User: An arginine stands beside a patch of leucines on the target, cellulose synthase from Stenotrophomonas. I want to compare nanobody variants against this site.

Target: MAAEFDQALPEEESARLMARIGQRFADAHALPPVATVEALQAAVNAVWADCEWGWAAFEERPDQLRIVHAASPLAAALGGGRWHHGFLEGAYRHWLRGAGMLAVLDVRHLATGNRDVSIFGVGRVF

Starting nanobody: QVQLVESGGGVVQPGRSLRLSCAASGFTISFGDMGWYRQAPGKQRELVARILALDGSTNYADSVKGRFTISRDNSKNTMYLQMNSLKPEDTAVYYCAALYLTRTSEDKEHWGQGTQVTVSS

Modelled complex:
Amino acid sequence: MAAEFDQALPEEESARLMARIGQRFADAHALPPVATVEALQAAVNAVWADCEWGWAAFEERPDQLRIVHAASPLAAALGGGRWHHGFLEGAYRHWLRGAGMLAVLDVRHLATGNRDVSIFGVGRVF
Amino acid sequence: QVQLVESGGGVVQPGRSLRLSCAASGFTISFGDMGWYRQAPGKQRELVARILALDGSTNYADSVKGRFTISRDNSKNTMYLQMNSLKPEDTAVYYCAALYLTRTSEDKEHWGQGTQVTVSS
């Protein structure tokens, strides 16, 4: 399905569609109320562990947050492309919004040099 | 349920320091915009200091620049106001406030109940 899907649509449109699917996934796997980024990371990783879709590290920096997603089978199973990053982006955006992230803040995929690692930045968009 | 609980107020002499704390629950403070406001008797509530979500950009009222420092500890979900070189005109009730996204996708402003700071000889 994903490989056939990727062939049928431009890569950016596939990523946007997958972001909506990621949002629905996160909505179906709502997190318990959490107060800290550490607790949020643990709650997210409970979902990922149950699905066997890798794990996340949340890296708090002085002026930004980064999400490093490792060991996801999605990229390997689907032959690459941006649509698997779109799924993760949509899921993380929805979960962070559930944790109170202001609408002016967003989650975006950053470039990576590793198939099994995806890096997302969290910050303001202008 | 969002709660903001201020602490650290008290009575101090001019020139001394106080540190106010705002413990938050019900949302992750690094994702919201937060600030300290104060209200002296007979006056309107005014912004003292603000710290923005994630990037931590800060903004201060002119009357407190160089004396007050806003900060947060995301691991404790707590915001602080370090108040140095206190003056009698700093006497007020200090309020913690937060702007965050609700589950209905609306930005909402929430306020603590306030803590009294009194600067007198």

Expert: Every statement about binding here comes from scoring a modelled interface, so structures and outcomes alike are computed, not measured. Numbering runs sequentially along each chain, without an antibody scheme. Each variant is compared with the parent sequence, meaning the best design so far.

User: Does tryptophan in place of the nanobody's Phe31 compromise recognition of the target?

Expert: Yes, predicted recognition is severely compromised. Phe31, in CDR1, nestles among target Leu40, Leu65, Leu96, Ala99 and Met101, and shares a backbone hydrogen bond with target Leu102. With tryptophan, no reliable binding arrangement emerges, suggesting that the double ring is too large for this pocket.

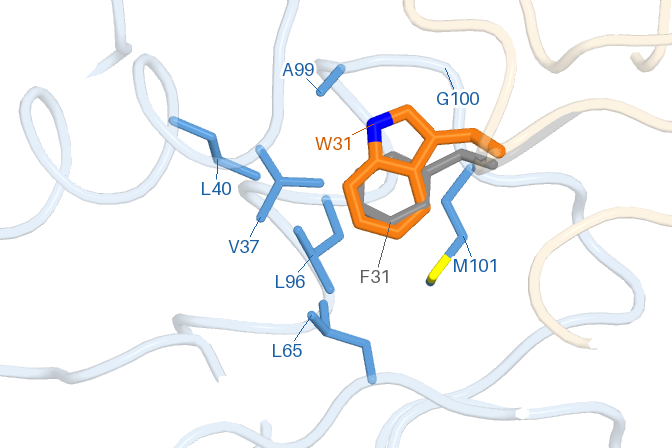
Tryptophan (orange) in place of binder Phe31 (gray), with target residues including Leu40, Leu65 and Leu96 in blue. The close-ups each come from a single predicted structure, whose polar contacts are dashed; the text follows the consensus of the predictions, so the two can differ.

User: Which direction does binding move with leucine in place of Gly32?

Expert: Downward, in the prediction. This CDR1 glycine only grazes target Leu102, and the leucine variant cannot be placed with confidence. There may be no room for a side chain, or the loop may need glycine's flexibility.

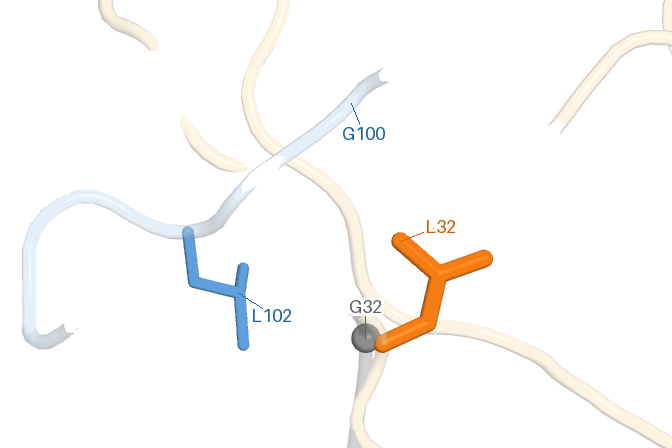
Leucine in place of binder Gly32, with target Gly100 and Leu102.

User: Rate isoleucine in place of Thr28: helps, hurts, or neutral?

Expert: It helps predicted binding greatly. In CDR1, threonine rests on target Ala35 and Thr36 and makes a backbone hydrogen bond to target Ala99. Isoleucine gives up that bond but extends the packing to target Val37 and Leu40, while binder Phe31 picks up target Gly100. A larger, nonpolar side chain probably suits this greasy helix surface. This variant becomes the parent sequence.

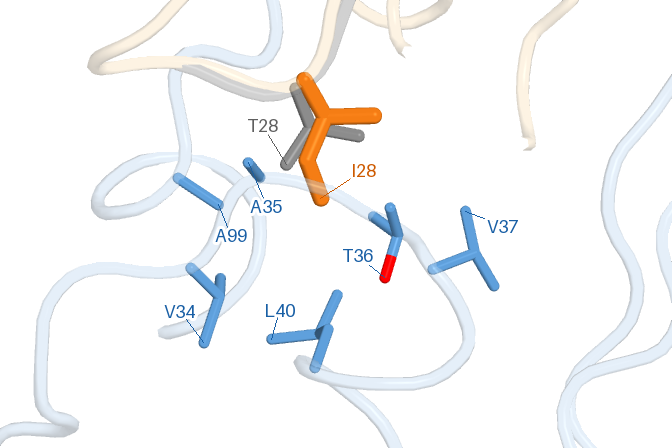
Isoleucine in place of binder Thr28, with target Ala35, Thr36, Val37 and Leu40.

User: Does glutamate in place of Leu101 compromise recognition?

Expert: No, modelled recognition is essentially unaffected. This CDR3 position loses target Met101 but still meets target Arg97 and Gly100, keeping its backbone hydrogen bond to the glycine. Extra packing by binder Ile28 and Phe31 may offset the loss. The parent sequence keeps leucine.

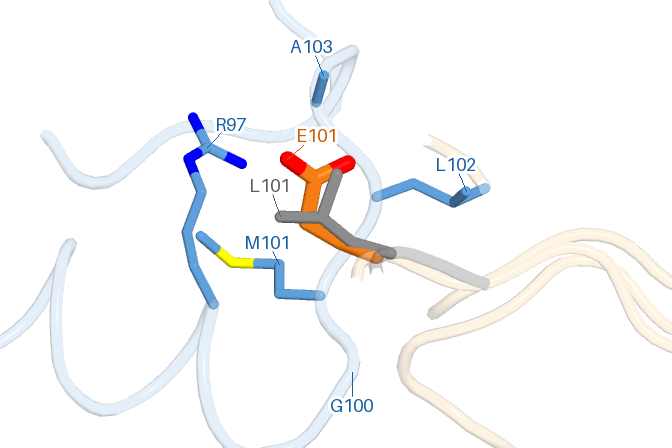
Glutamate in place of binder Leu101, with target Arg97, Gly100 and Met101.

User: Which way does binding move with tyrosine in place of Glu109?

Expert: Nowhere; the prediction stays flat. Neither residue makes a lasting target contact from this CDR3 position, and glutamate stays.

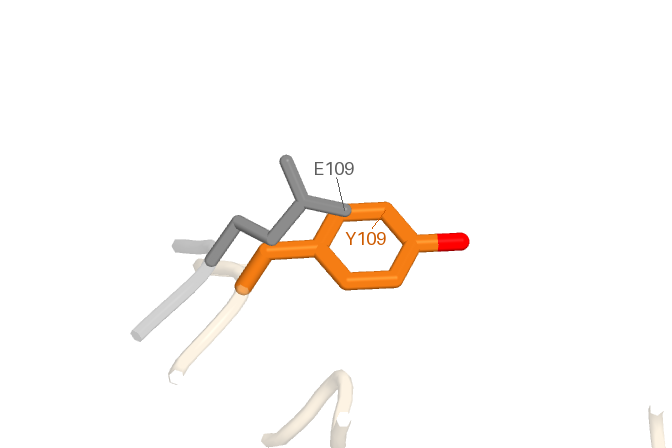
Tyrosine in place of binder Glu109, with no target residue near enough to draw.

User: Does histidine in place of Leu52 help, hurt, or make no difference?

Expert: It is predicted to be neutral. The CDR2 leucine lies against target Arg124, which histidine only brushes, while binder Ile28 gains target Ala99. That contact with the arginine seems dispensable, but the substitution is not carried forward.

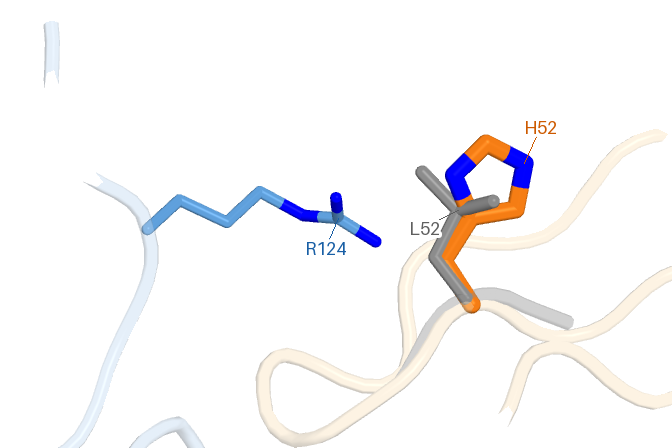
Histidine in place of binder Leu52, with target Arg124.

User: Is recognition compromised by isoleucine in place of Leu54?

Expert: No, predicted recognition improves. This CDR2 residue keeps target Leu105 and Val122 and adds target Gln64 and Leu65. Hydrogen bonds form from binder Ser30 to target Glu60 and from framework Arg72 to the backbone of target Pro62, while binder Asn77 loses its bond to target Ala35. Branching nearer the backbone may fit these strands better. The substitution joins the parent sequence.

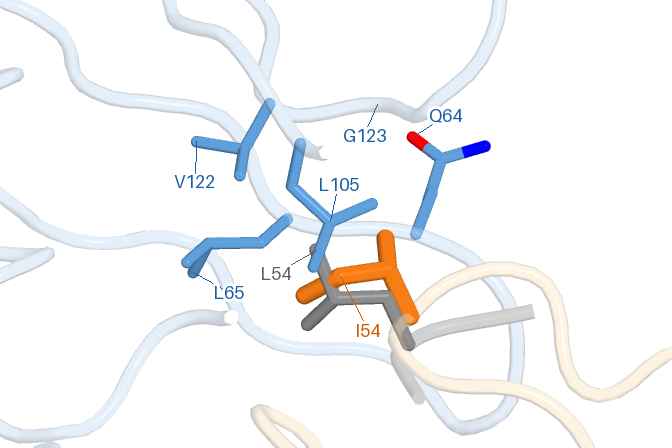
Isoleucine in place of binder Leu54, with target Gln64, Leu65, Leu105 and Val122.

User: Where does binding go with serine in place of Arg103?

Expert: It is expected to stay level. The CDR3 arginine merely skims target Pro33 and Gly98, so little seems lost when serine makes no steady contact. Binder Asp107 gains target Leu102, and the parent sequence stands.

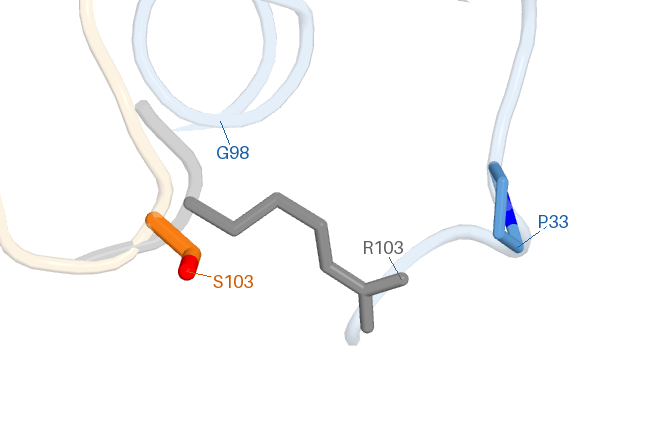
Serine in place of binder Arg103, with target Pro33 and Gly98.

User: How does valine in place of Asp33 rate?

Expert: It hurts predicted binding. The CDR1 aspartate touches target Leu102 and forms a salt bridge with target Arg124, whereas valine keeps only the leucine contact. Binder Asp55 takes over the bridge without rescuing the variant, so position 33 may prefer a polar or acidic side chain.

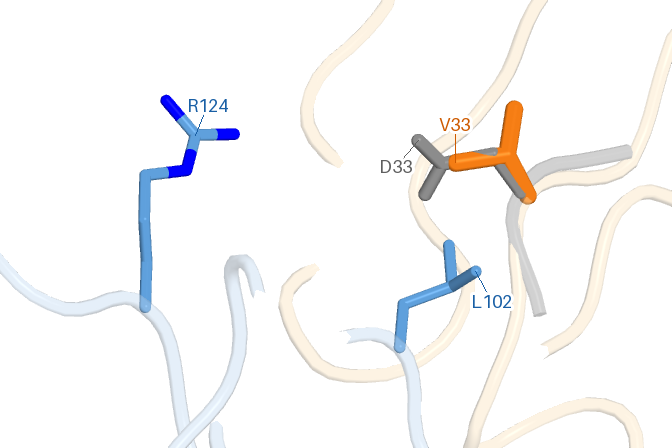
Valine in place of binder Asp33, with target Leu102 and Arg124.

User: Does tryptophan in place of Phe27 compromise recognition?

Expert: No, computed recognition is about the same. This CDR1 phenylalanine just reaches target Ala35, and tryptophan adds only a glancing contact with target Val34. The position looks peripheral, and phenylalanine stays.

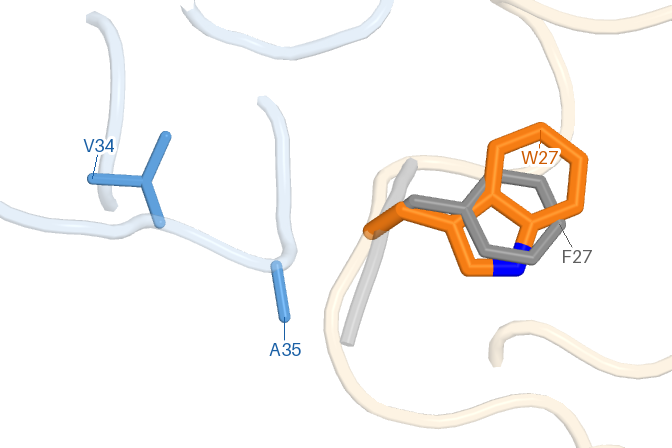
Tryptophan in place of binder Phe27, with target Val34 and Ala35.

User: Which direction does binding take with serine in place of Asp55?

Expert: Neither; it holds steady in the model. In CDR2, aspartate lightly touches target Asp63, and serine is similarly loose against target Pro62 and Asp63. Binder Asn77 regains its hydrogen bond to target Ala35 with no evident benefit, so aspartate remains.

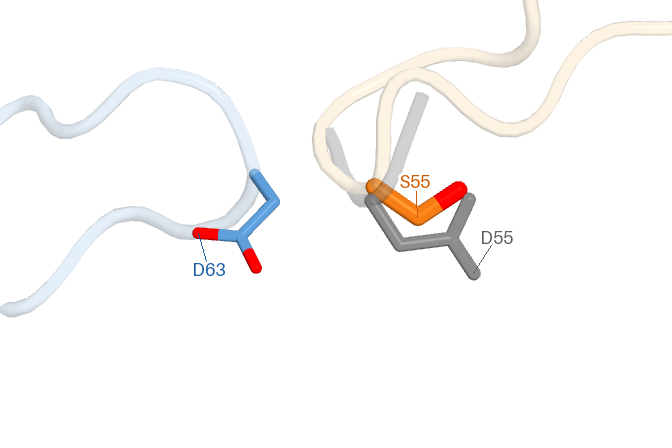
Serine in place of binder Asp55, with target Asp63.

User: Rate glutamate in place of Asp33: helps, hurts, or neutral?

Expert: It helps, by prediction. The local contacts do not explain why, since glutamate loses the salt bridge to target Arg124 and scarcely reaches target Leu102. The benefit may come from CDR2, where binder Leu52, Ile54 and Asp55 gain packing against target Leu105, Gly123 and Asp63, respectively. Glutamate enters the parent sequence.

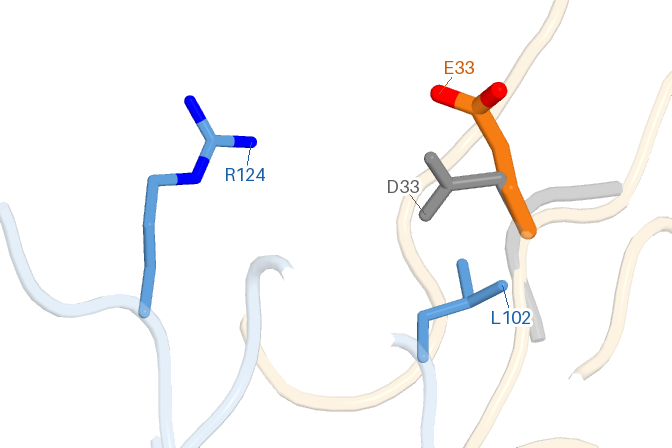
Glutamate in place of binder Asp33, with target Leu102 and Arg124.

User: Does methionine in place of Leu101 compromise recognition?

Expert: No, predicted recognition hardly changes. Packing shifts from target Arg97 and Met101 to target Leu102 and Ala103, while the contact and backbone hydrogen bond with target Gly100 persist. As with glutamate here, the backbone seems to matter more than the side chain. Leucine is retained.

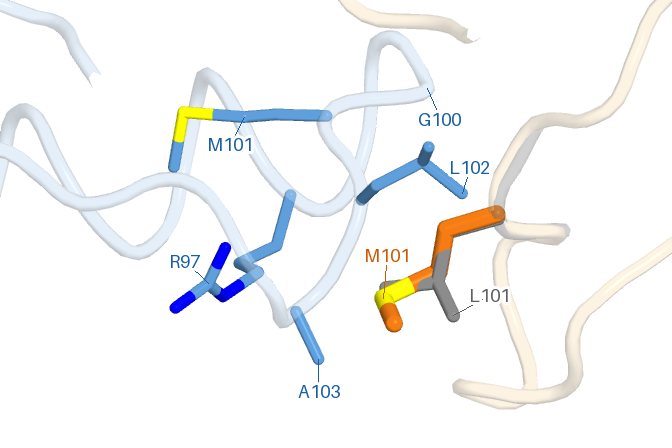
Methionine in place of binder Leu101, with target Arg97, Gly100, Leu102 and Ala103.

User: Which way does binding move with lysine in place of Leu99?

Expert: Modelled binding stays flat. Both side chains lean on target Leu102 from CDR3, with lysine's hydrocarbon stem probably standing in for leucine. The parent sequence is unchanged.

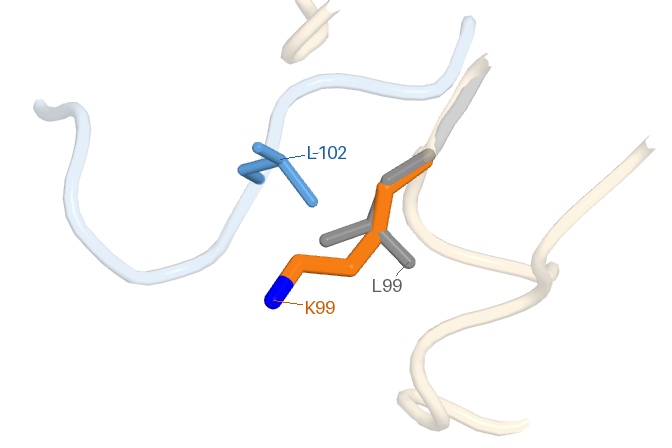
Lysine in place of binder Leu99, with target Leu102.

User: Is glutamate in place of Leu52 helpful, harmful, or neutral?

Expert: Very harmful to predicted binding. Glutamate trades leucine's packing against target Leu105 for a salt bridge with target Arg124. Binder Ile54 loses target Leu105 and Gly123, and binder Ser30 loses its bond to target Glu60, although binder Ile28 gains contacts. Since histidine is tolerated in an earlier parent sequence, the negative charge may be what unsettles CDR2.

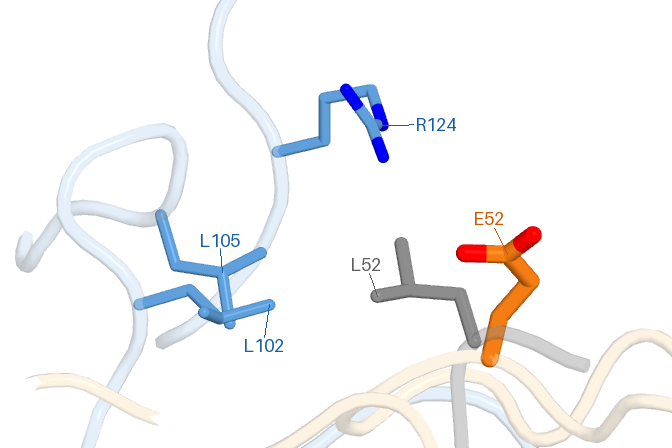
Glutamate in place of binder Leu52, with target Leu102, Leu105 and Arg124.

User: Does asparagine in place of Phe31 compromise recognition?

Expert: Yes, recognition is predicted to suffer badly. Without the ring that sits among target Leu40, Leu65 and Leu96, the model finds no convincing complex. Asparagine is probably too small and polar for this hydrophobic pocket.

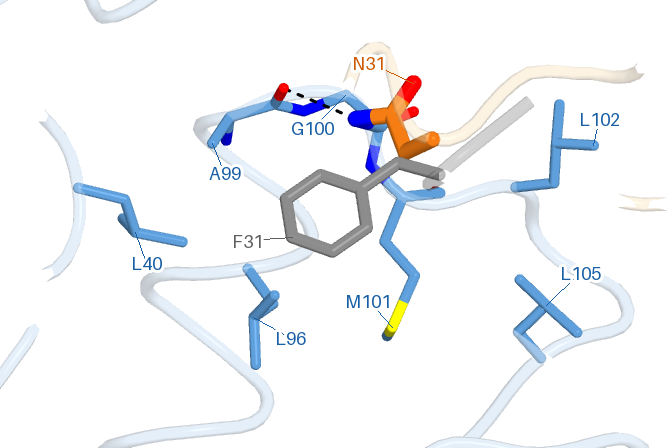
Asparagine in place of binder Phe31, with target Leu40, Leu96, Ala99 and Met101.

User: Which direction does binding move with leucine in place of Phe31?

Expert: Predicted binding stays roughly level. Leucine loses target Leu40 and Leu65 but keeps target Leu96, Ala99 and Met101, along with the backbone bond to target Leu102. The pocket apparently needs a hydrophobic group that fits, aromatic or not. Phenylalanine stays.

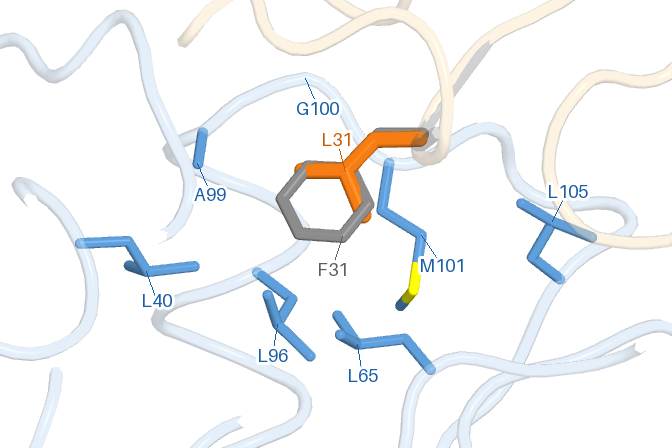
Leucine in place of binder Phe31, with target Leu40, Leu65, Leu96 and Met101.

User: Which design ranks highest overall?

Expert: The one with isoleucine in place of Thr28, glutamate in place of Asp33 and isoleucine in place of Leu54. Its predicted binding is far better than that of the starting nanobody, and its interface is modelled with confidence.

Final nanobody: QVQLVESGGGVVQPGRSLRLSCAASGFIISFGEMGWYRQAPGKQRELVARILAIDGSTNYADSVKGRFTISRDNSKNTMYLQMNSLKPEDTAVYYCAALYLTRTSEDKEHWGQGTQVTVSS

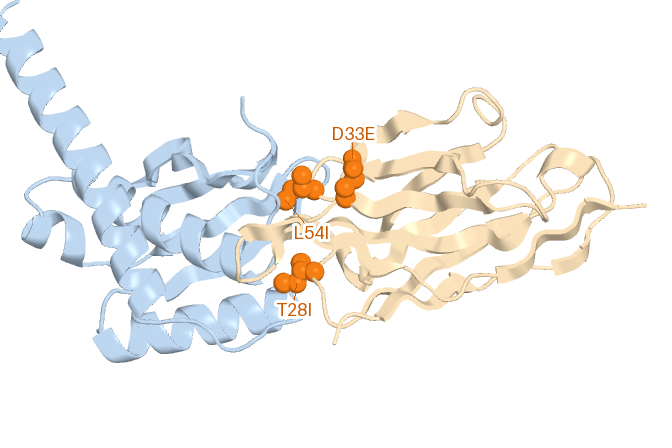
The whole final complex, with the target pale blue, the binder pale orange and side chains that differ from the start as orange spheres.

User: What does this target want from a binder?

Expert: The predictions favor well-fitted hydrophobic packing from CDR1 and CDR2. That means phenylalanine or leucine at binder position 31, in the pocket around target Leu96, and isoleucine at position 28, against target Val37 and Leu40. In CDR2, they favor isoleucine at 54 beside leucine at 52, both meeting target Leu105.

Around this core, they favor glycine at binder position 32 and an acidic residue at 33, preferably glutamate. In the final model, backbone hydrogen bonds tie binder Phe31 and Leu101 to target Leu102 and Gly100, while binder Ser30, Ser57 and Arg72 bond to target Glu60, Arg124 and Pro62, respectively. Binder positions 27, 55, 99, 101, 103 and 109 tolerate the substitutions tried.

The predictions argue against an oversized or small polar residue at binder position 31, bulk at 32, valine at 33 and glutamate at 52. A salt bridge to target Arg124 appears to be a poor trade when it costs the neighboring hydrophobic packing.